The starting design is a nanobody (VHH) directed at the plasmid stabilization system protein ParE from Epilithonimonas. The binding effects and structures described here are all computed predictions, not measurements made at the bench.

Target sequence: MEIEIVWTDRAEKGLFKTIEYLKSNWTKKEILRLEDNIHKFIERIKLQPSLYPKTIRFKHLHKGMVDENNYIVYKINPKKKQIVIINFRDGKQKSIY

Starting design: DVQLQESGGGLVQAGGSLRLSCAASGSFFKALSSGWWRQAPGKEREFVARISRAGVTDLADSVKGRFTISIDSAENTLALQMNRLKPEDTAVYYCFAYFGRDYWGQGTQVTVSS

Modelled complex:
Amino acid sequence: MEIEIVWTDRAEKGLFKTIEYLKSNWTKKEILRLEDNIHKFIERIKLQPSLYPKTIRFKHLHKGMVDENNYIVYKINPKKKQIVIINFRDGKQKSIY
Amino acid sequence: DVQLQESGGGLVQAGGSLRLSCAASGSFFKALSSGWWRQAPGKEREFVARISRAGVTDLADSVKGRFTISIDSAENTLALQMNRLKPEDTAVYYCFAYFGRDYWGQGTQVTVSS
């Protein structure tokens, strides 16, 4: 059975904000690359949910870089066979994790 | 589960045009990426076109300038407009969407005669 990926509203808004910034300032190639890297990240954590380290402030959350600028925060719900994408953020923002 | 169904395939003469459609159940257009792949007899499935959730498109070099991909939000369909068709475009065309996992349609045959 394949692990289900669920995005919180906060994660969806974070991704949308990043994409809108890229559309205003960067090329189509960069947007497509970001989305390809998100796809690869998701497939990687479905195979190895604990691949990325836990966050400093929240021990039940994991943080992994999608590319050099962006990261995903996620949690594993083994009872539901789910991975929940909690947030999508620019790594240049102040860390809250 | 998301279900994908292609339509619009058929036989067309070289130089002609054809429009493929893909209908989705549920929340198809919340997919991170969706698009079209094709497979000719005896060959591996190959990328044709994709459109991201942001509406950014990407097309294979072999179809650039001839094919256009779009989403009709009102009808919840993904379309591939194929112009100036060539015999080498003959293949089964598959609709694809990614939302936490890969979803594929059953495929529709496109045949281009010279």

Residues are numbered sequentially along each chain, not by an antibody scheme. In the binder's CDR1, Leu32 rests on the target's helical Glu35, Ile38 and His39. In CDR2, Arg50 and Arg53 form salt bridges with target Asp36 and Glu12, and Ser52 hydrogen-bonds to Glu35. Binder Ala54 touches target Lys23, while Val56 and Asp58 meet the helix carrying target Leu32. In CDR3, Tyr98 lies against target His39 and Ile42 and hydrogen-bonds to Glu43, the Gly100 backbone bonds to target Lys46, and Arg101 pairs with target Glu2.

Each variant is built on the incumbent, the best design so far, and compared with it. All substitutions are in the binder.

## Arg101Asn

Arg101 in CDR3 forms a salt bridge with Glu2, near the target's N-terminus. With Arg101Asn, the binder is expected to bind more tightly, and this variant becomes the incumbent.

Asn101 lies against target Ile5 and hydrogen-bonds to its backbone. A short, neutral amide probably suits this strand better than a long, charged chain. Elsewhere, binder Lys30 takes over the salt bridge to Glu12, Arg53 meets target Phe16, and Phe99 meets target Trp7.

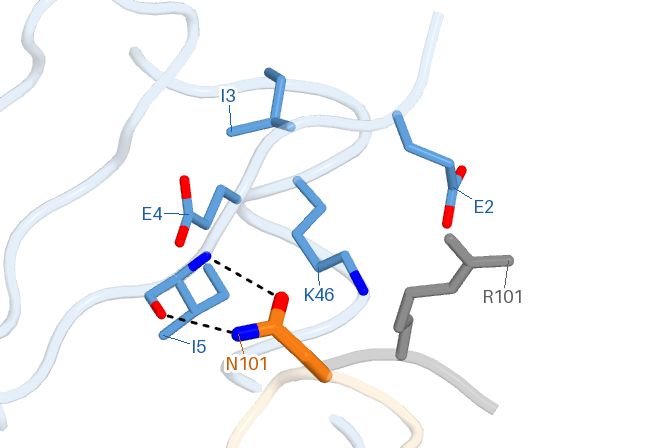
Arg101Asn beside target Glu2 to Ile5 and Lys46, with the old side chain gray, the new one orange and target residues blue. Dashes in these pictures mark polar contacts in a single prediction; only those that persist from model to model count as bonds in the text.

## Arg53Met + Tyr98Gln

Arg53 in CDR2 lies on target Phe16 and Ile19, while Tyr98 in CDR3 touches His39 and hydrogen-bonds to it and Glu43. The Arg53Met + Tyr98Gln form is predicted to grip the target less tightly.

No reliable binding pose emerges. Losing the tyrosine ring may matter, but the two effects cannot be separated.

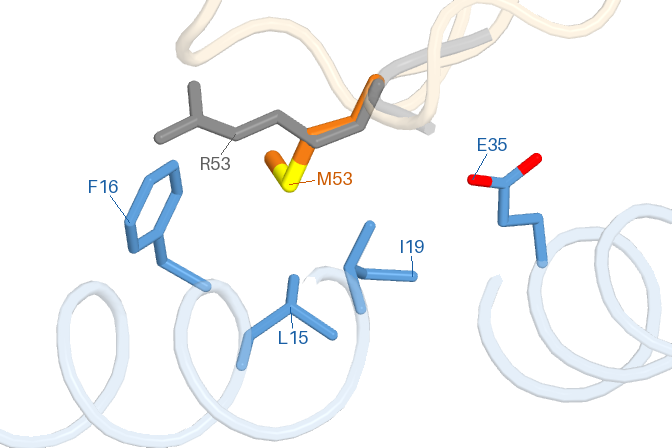
Arg53Met near target Leu15, Phe16, Ile19 and Glu35.

## Arg53Tyr

Here Arg53, on target Phe16 and Ile19, changes alone. Variant Arg53Tyr is predicted to be affinity-enhancing and is carried forward.

Tyr53 keeps both contacts, and binder Lys30 also reaches Phe16, although a few contacts elsewhere lapse. An aromatic ring is likely a better cover for this hydrophobic helix face than a charged side chain.

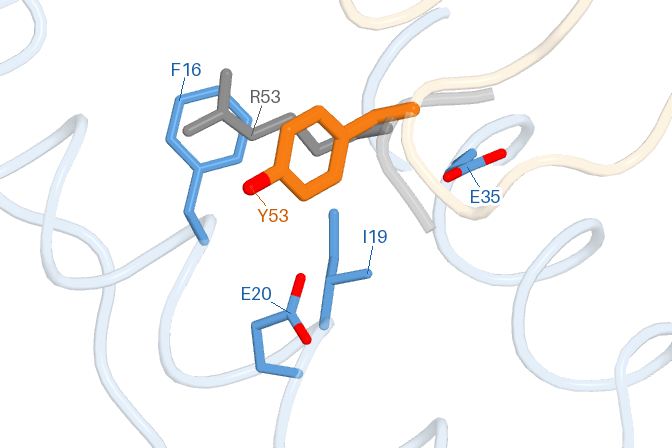
Arg53Tyr with target Phe16, Ile19, Glu20 and Glu35.

## Gly100Leu

Gly100 in CDR3 hydrogen-bonds through its backbone to target Lys46. With Gly100Leu, the binder is expected to bind far less tightly.

The complex cannot be modelled with confidence. There may be no room for a side chain here, or the loop may need a backbone shape that glycine adopts most easily.

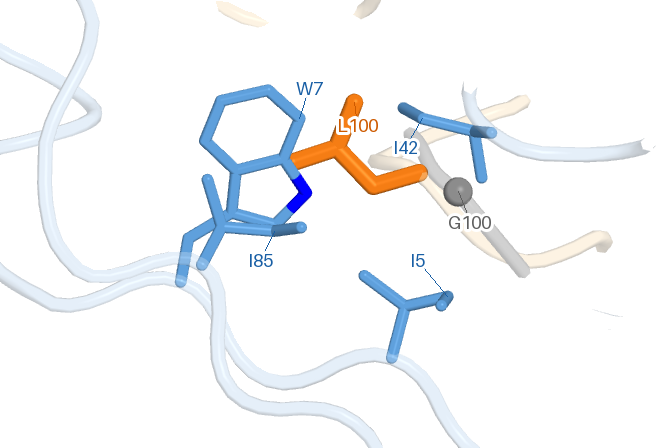
Gly100Leu laid onto the incumbent's pose, among target Ile5, Trp7, Ile42 and Ile85.

## Phe99Trp + Asn101Lys

Phe99 in CDR3 nestles against target Trp7, Glu12, Leu15 and Phe16, with a backbone hydrogen bond to Trp7. Asn101 holds the backbone of target Ile5. The Phe99Trp + Asn101Lys form has a weaker predicted grip.

Trp99 makes no lasting contact, and Lys101 leaves Ile5 for Glu2. Both links to the target's strand disappear, which plausibly explains the decline, though neither substitution is isolated.

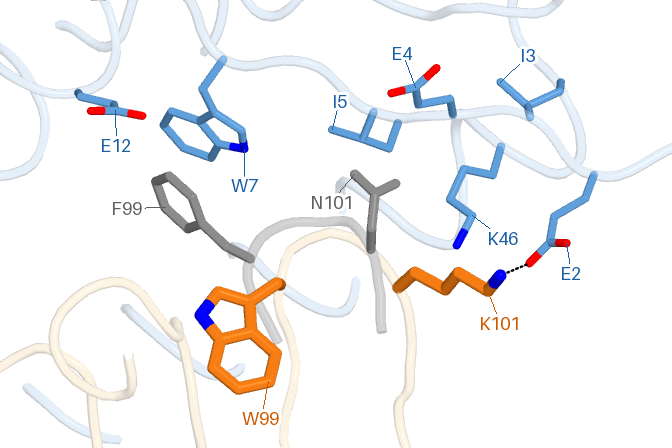
Phe99Trp + Asn101Lys near target Glu2 to Ile5, Trp7, Glu12 and Lys46.

## Tyr53Leu + Phe99Leu

Tyr53 covers target Phe16 and Ile19, and Phe99 spans Trp7, Glu12, Leu15 and Phe16. Variant Tyr53Leu + Phe99Leu is computed to be affinity-lowering.

Leu53 reaches only Phe16, and Leu99 keeps only its contact and backbone bond with Trp7. Leucine is hydrophobic but may be a poor stand-in for a flat ring at one or both sites.

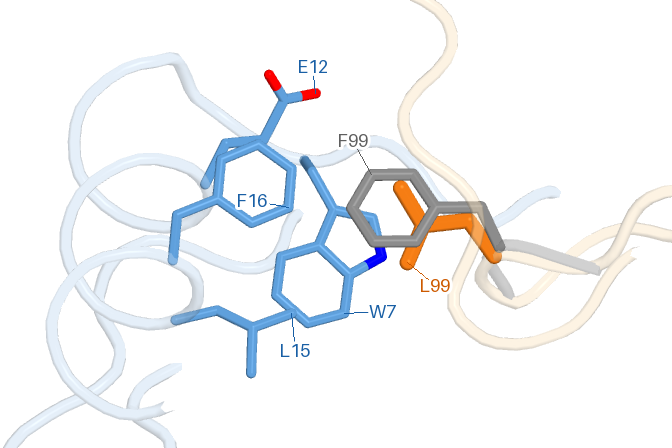
Phe99Leu with target Trp7, Glu12, Leu15 and Phe16.

## Val56Phe + Tyr98His

Val56 in CDR2 sits against target Lys28 and Leu32, while Tyr98 touches His39 and hydrogen-bonds to Glu43. With Val56Phe + Tyr98His, the binder is expected to bind much less tightly.

No dependable pose is found. Phenylalanine could crowd the helix, or histidine could fall short of Glu43, and the pair does not distinguish these possibilities.

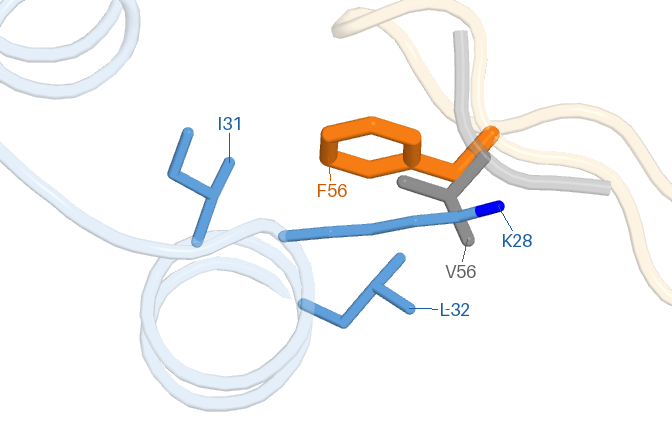
Val56Phe beside target Lys28, Ile31 and Leu32.

## Tyr98Lys

Tyr98, which links target His39 and Glu43, now changes alone. The Tyr98Lys form is predicted to grip the target far less tightly.

Its placement on the target becomes uncertain. Lysine could in principle pair with Glu43, but a flexible charged chain apparently cannot replace a ring that both rests on the helix and donates a hydrogen bond.

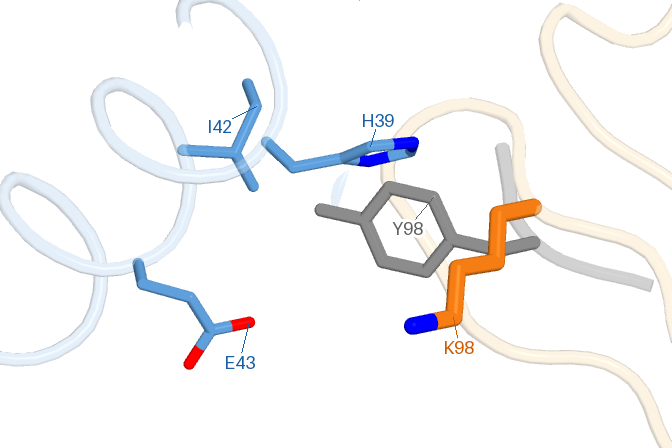
Tyr98Lys with target His39, Ile42 and Glu43.

## Asn101His

Asn101 touches target Ile5 and hydrogen-bonds to its backbone. Variant Asn101His is predicted to be strongly affinity-lowering.

His101 bonds to the Ile3 backbone instead and touches Ile3 and Glu4. Binder Lys30 and Tyr53 lose target Phe16, while binder Leu32 gains contacts around Ile38. The bulkier ring may shift how the whole nanobody sits.

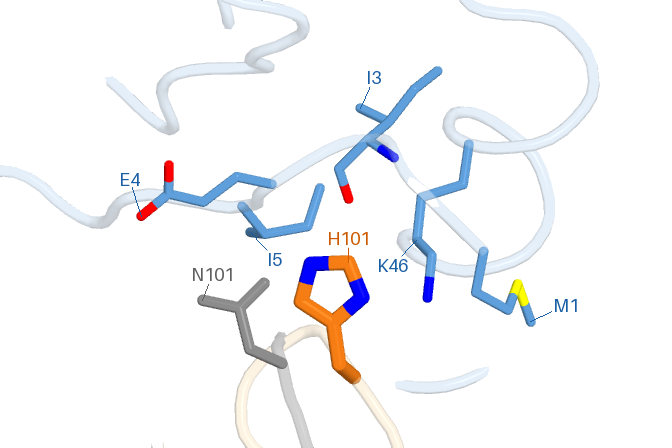
Asn101His near target Met1, Ile3, Glu4, Ile5 and Lys46.

## Ser52Lys + Tyr98Val

Ser52 in CDR2 hydrogen-bonds to target Glu35, and Tyr98 engages His39 and Glu43 farther along the same helix. With Ser52Lys + Tyr98Val, binding is expected to be far weaker.

The model yields no trustworthy pose. Valine cannot hydrogen-bond through its side chain, and lysine may be too long for serine's place, so either could be responsible.

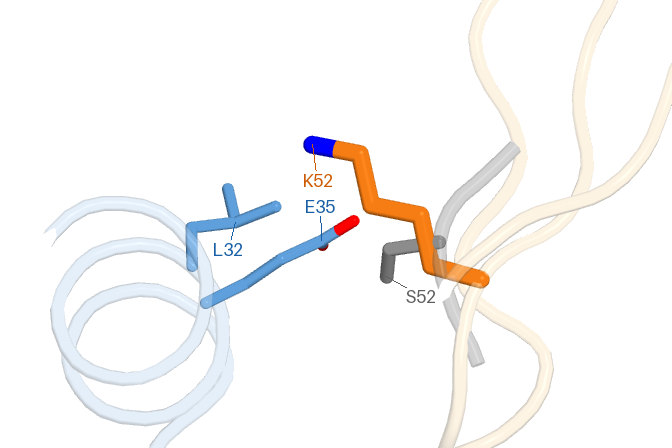
Ser52Lys beside target Leu32 and Glu35.

## Gly100Glu

Gly100 offers only its backbone, bonded to target Lys46. The Gly100Glu form has a much weaker predicted grip.

Glu100 touches target Trp7, and the Lys46 bond is gone. Binder Ser52 and Ala54 lose their bonds to Glu35, and Tyr98 loses Glu43, despite a regained salt bridge from Arg50 to target Asp36. As with leucine, adding a side chain seems to disturb a close fit.

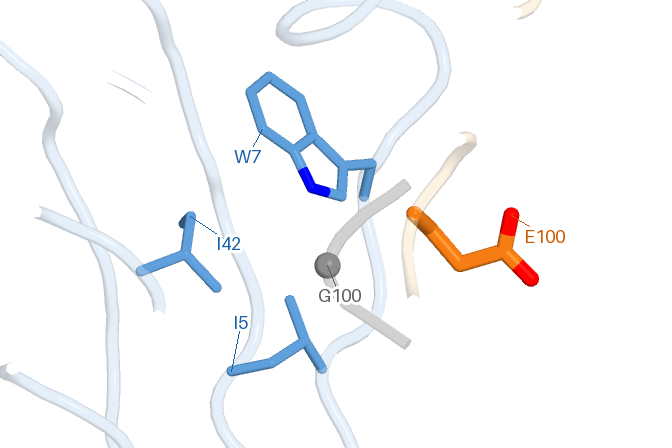
Gly100Glu among target Ile5, Trp7 and Ile42.

## Tyr98Arg + Asn101Gly

Tyr98 holds target His39 and Glu43, and Asn101 holds the strand at Ile5. Variant Tyr98Arg + Asn101Gly is computed to lower affinity sharply.

No convincing complex forms. The ring and the amide are removed together, so their shares of the loss are unknown.

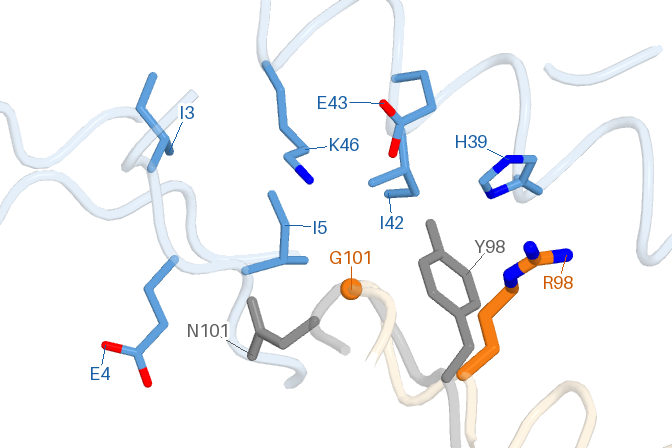
Tyr98Arg + Asn101Gly with target Ile3 to Ile5, His39, Ile42, Glu43 and Lys46.

## Phe99Val

Phe99 contacts target Trp7, Glu12, Leu15 and Phe16. With Phe99Val, the binder is expected to bind less tightly.

Val99 keeps only the backbone bond to Trp7, and added contacts from Asn101 to target Ile3 and Glu4 do not compensate. A small, branched side chain may support this part of the loop less well than a ring.

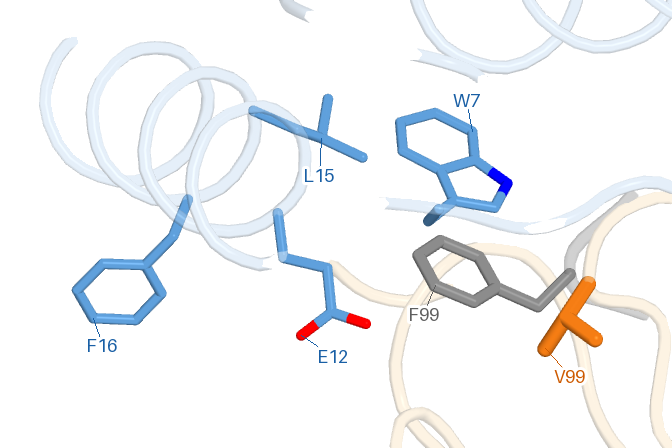
Phe99Val near target Trp7, Glu12, Leu15 and Phe16.

## Asn101Glu

Asn101 is hydrogen-bonded to the target's Ile5 backbone. The Asn101Glu form is predicted to grip far less tightly.

The pose is left unresolved. Glutamate cannot donate a side-chain hydrogen bond, and its charge is probably unwelcome near target Glu2 and Glu4.

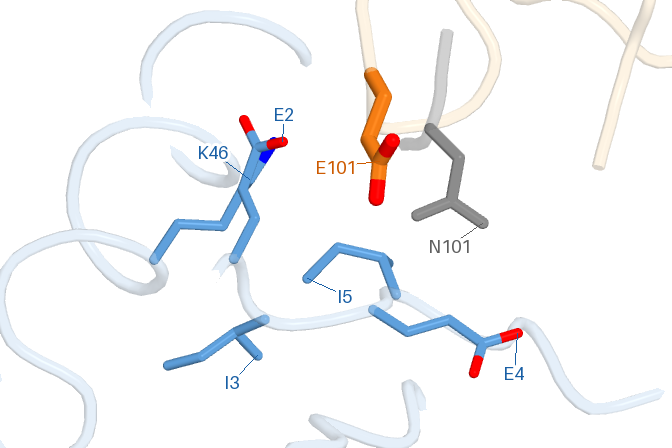
Asn101Glu beside target Glu2 to Ile5 and Lys46.

## Asn101Trp

The substitution again falls on Asn101, the partner of target Ile5. Variant Asn101Trp is predicted to be strongly affinity-lowering.

No credible pose results. Tryptophan has a hydrogen-bond donor, but its double ring is likely too bulky to present it as asparagine does.

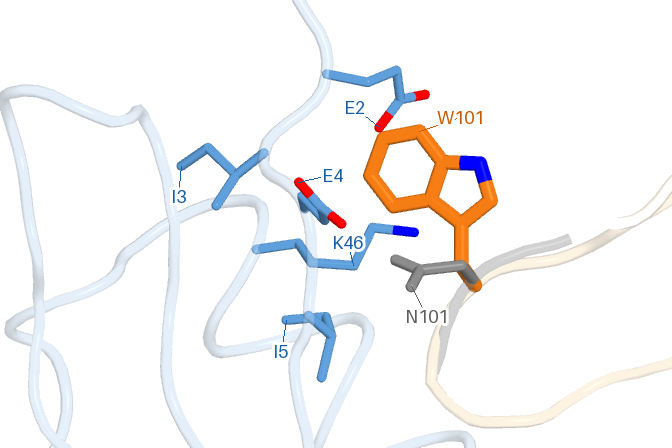
Asn101Trp beside target Glu2 to Ile5 and Lys46.

## Phe99Tyr

Phe99 sits between the target's strand at Trp7 and its helix at Glu12, Leu15 and Phe16. With Phe99Tyr, the binder is expected to bind more tightly, making this the incumbent.

Tyr99 keeps the backbone bond to Trp7 but none of the steady side-chain packing, so its own contacts do not explain the gain. The benefit may be indirect: binder Leu32 now reaches Trp7, Tyr53 reaches Leu15 and Lys30 rests on Glu12.

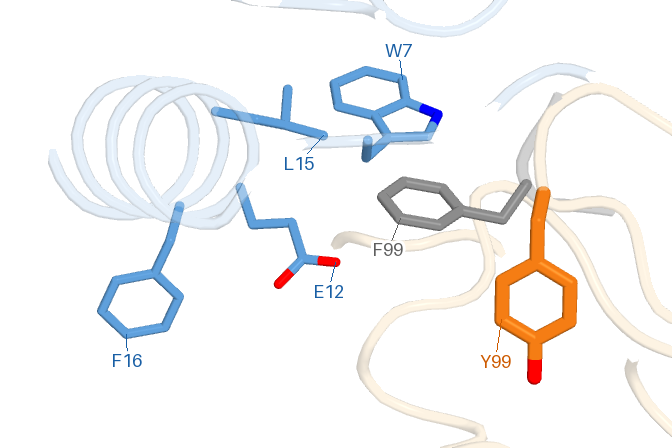
Phe99Tyr with target Trp7, Glu12, Leu15 and Phe16.

## Asn101Met

In the new incumbent, Asn101 hydrogen-bonds to target Glu2 and the backbones of Ile3 and Ile5, and touches Glu4. The Asn101Met form has a far weaker predicted grip.

It cannot be placed reliably on the target. Methionine is neutral but cannot reproduce the amide's hydrogen bonds, the likely cause.

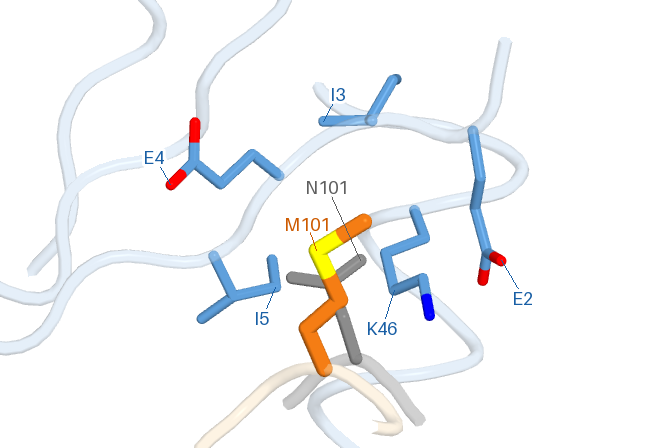
Asn101Met beside target Glu2 to Ile5 and Lys46.

## Tyr98Trp

Tyr98 rests on target His39 and hydrogen-bonds to Glu43. Variant Tyr98Trp is computed to be affinity-lowering.

Trp98 keeps both interactions and adds target Ile38 and Ile42. However, binder Tyr53 loses Leu15 and its backbone bond to Glu35, and Asn101 loses Ile3. The larger ring may gain local contact at the expense of the fit elsewhere.

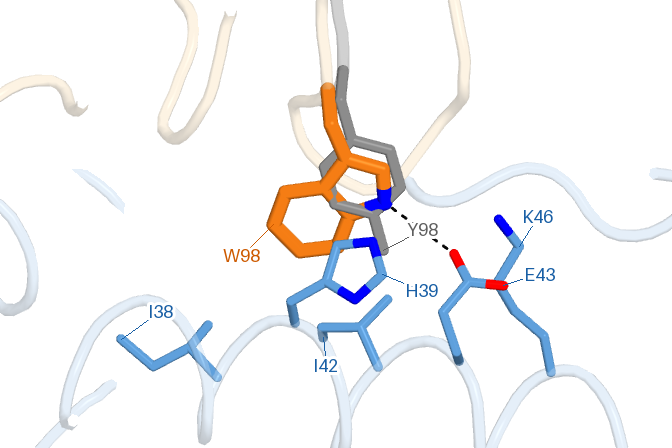
Tyr98Trp with target Ile38, His39, Ile42, Glu43 and Lys46.

## Val56Ile + Asp58Glu

In CDR2, Val56 touches target Lys28 and Leu32, while Asp58 has no persistent contact. With Val56Ile + Asp58Glu, the binder is expected to bind more tightly, and both substitutions are kept.

Ile56 adds target Ile31, and Glu58 still makes no regular contact. Fuller hydrophobic packing is a plausible reason, but neither substitution is tested alone.

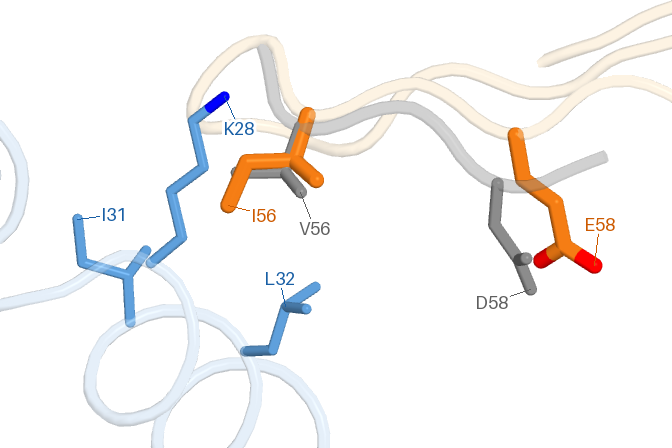
Val56Ile + Asp58Glu near target Lys28, Ile31 and Leu32.

## The best design and what the target wants

The best design carries Arg53Tyr + Val56Ile + Asp58Glu + Phe99Tyr + Asn101Asn's parent change, Arg101Asn. It is predicted to bind far more tightly than the starting design, with a confidently modelled interface.

Final design: DVQLQESGGGLVQAGGSLRLSCAASGSFFKALSSGWWRQAPGKEREFVARISYAGITELADSVKGRFTISIDSAENTLALQMNRLKPEDTAVYYCFAYYGNDYWGQGTQVTVSS

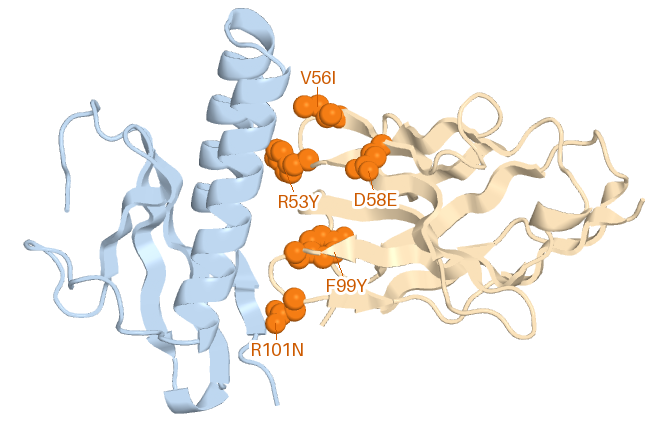
The final complex, with the target pale blue, the binder pale orange and side chains that differ from the start as orange spheres.

In CDR3, the predictions favor tyrosine at 98 against target His39 and Glu43, and tyrosine at 99 with its backbone bonded to Trp7. They favor glycine at 100, bonded to Lys46, and asparagine at 101, whose small amide suits the strand backbone at Ile3 and Ile5.

In CDR2, they favor tyrosine at 53 over the target's hydrophobic Leu15, Phe16 and Ile19. Isoleucine at 56, alongside Glu58, suits target Lys28, Ile31 and Leu32. Binder Ser52 and the backbones of residues 53 and 54 hold target Glu35, while CDR1's Leu32 covers Trp7.

The predictions disfavor adding a side chain at 100, charged, bulky or nonpolar residues at 101, lysine or tryptophan at 98, and shrinking the ring at 99 to valine. Extra contacts at one position are no guarantee of tighter predicted binding, especially when hydrogen bonds elsewhere are lost.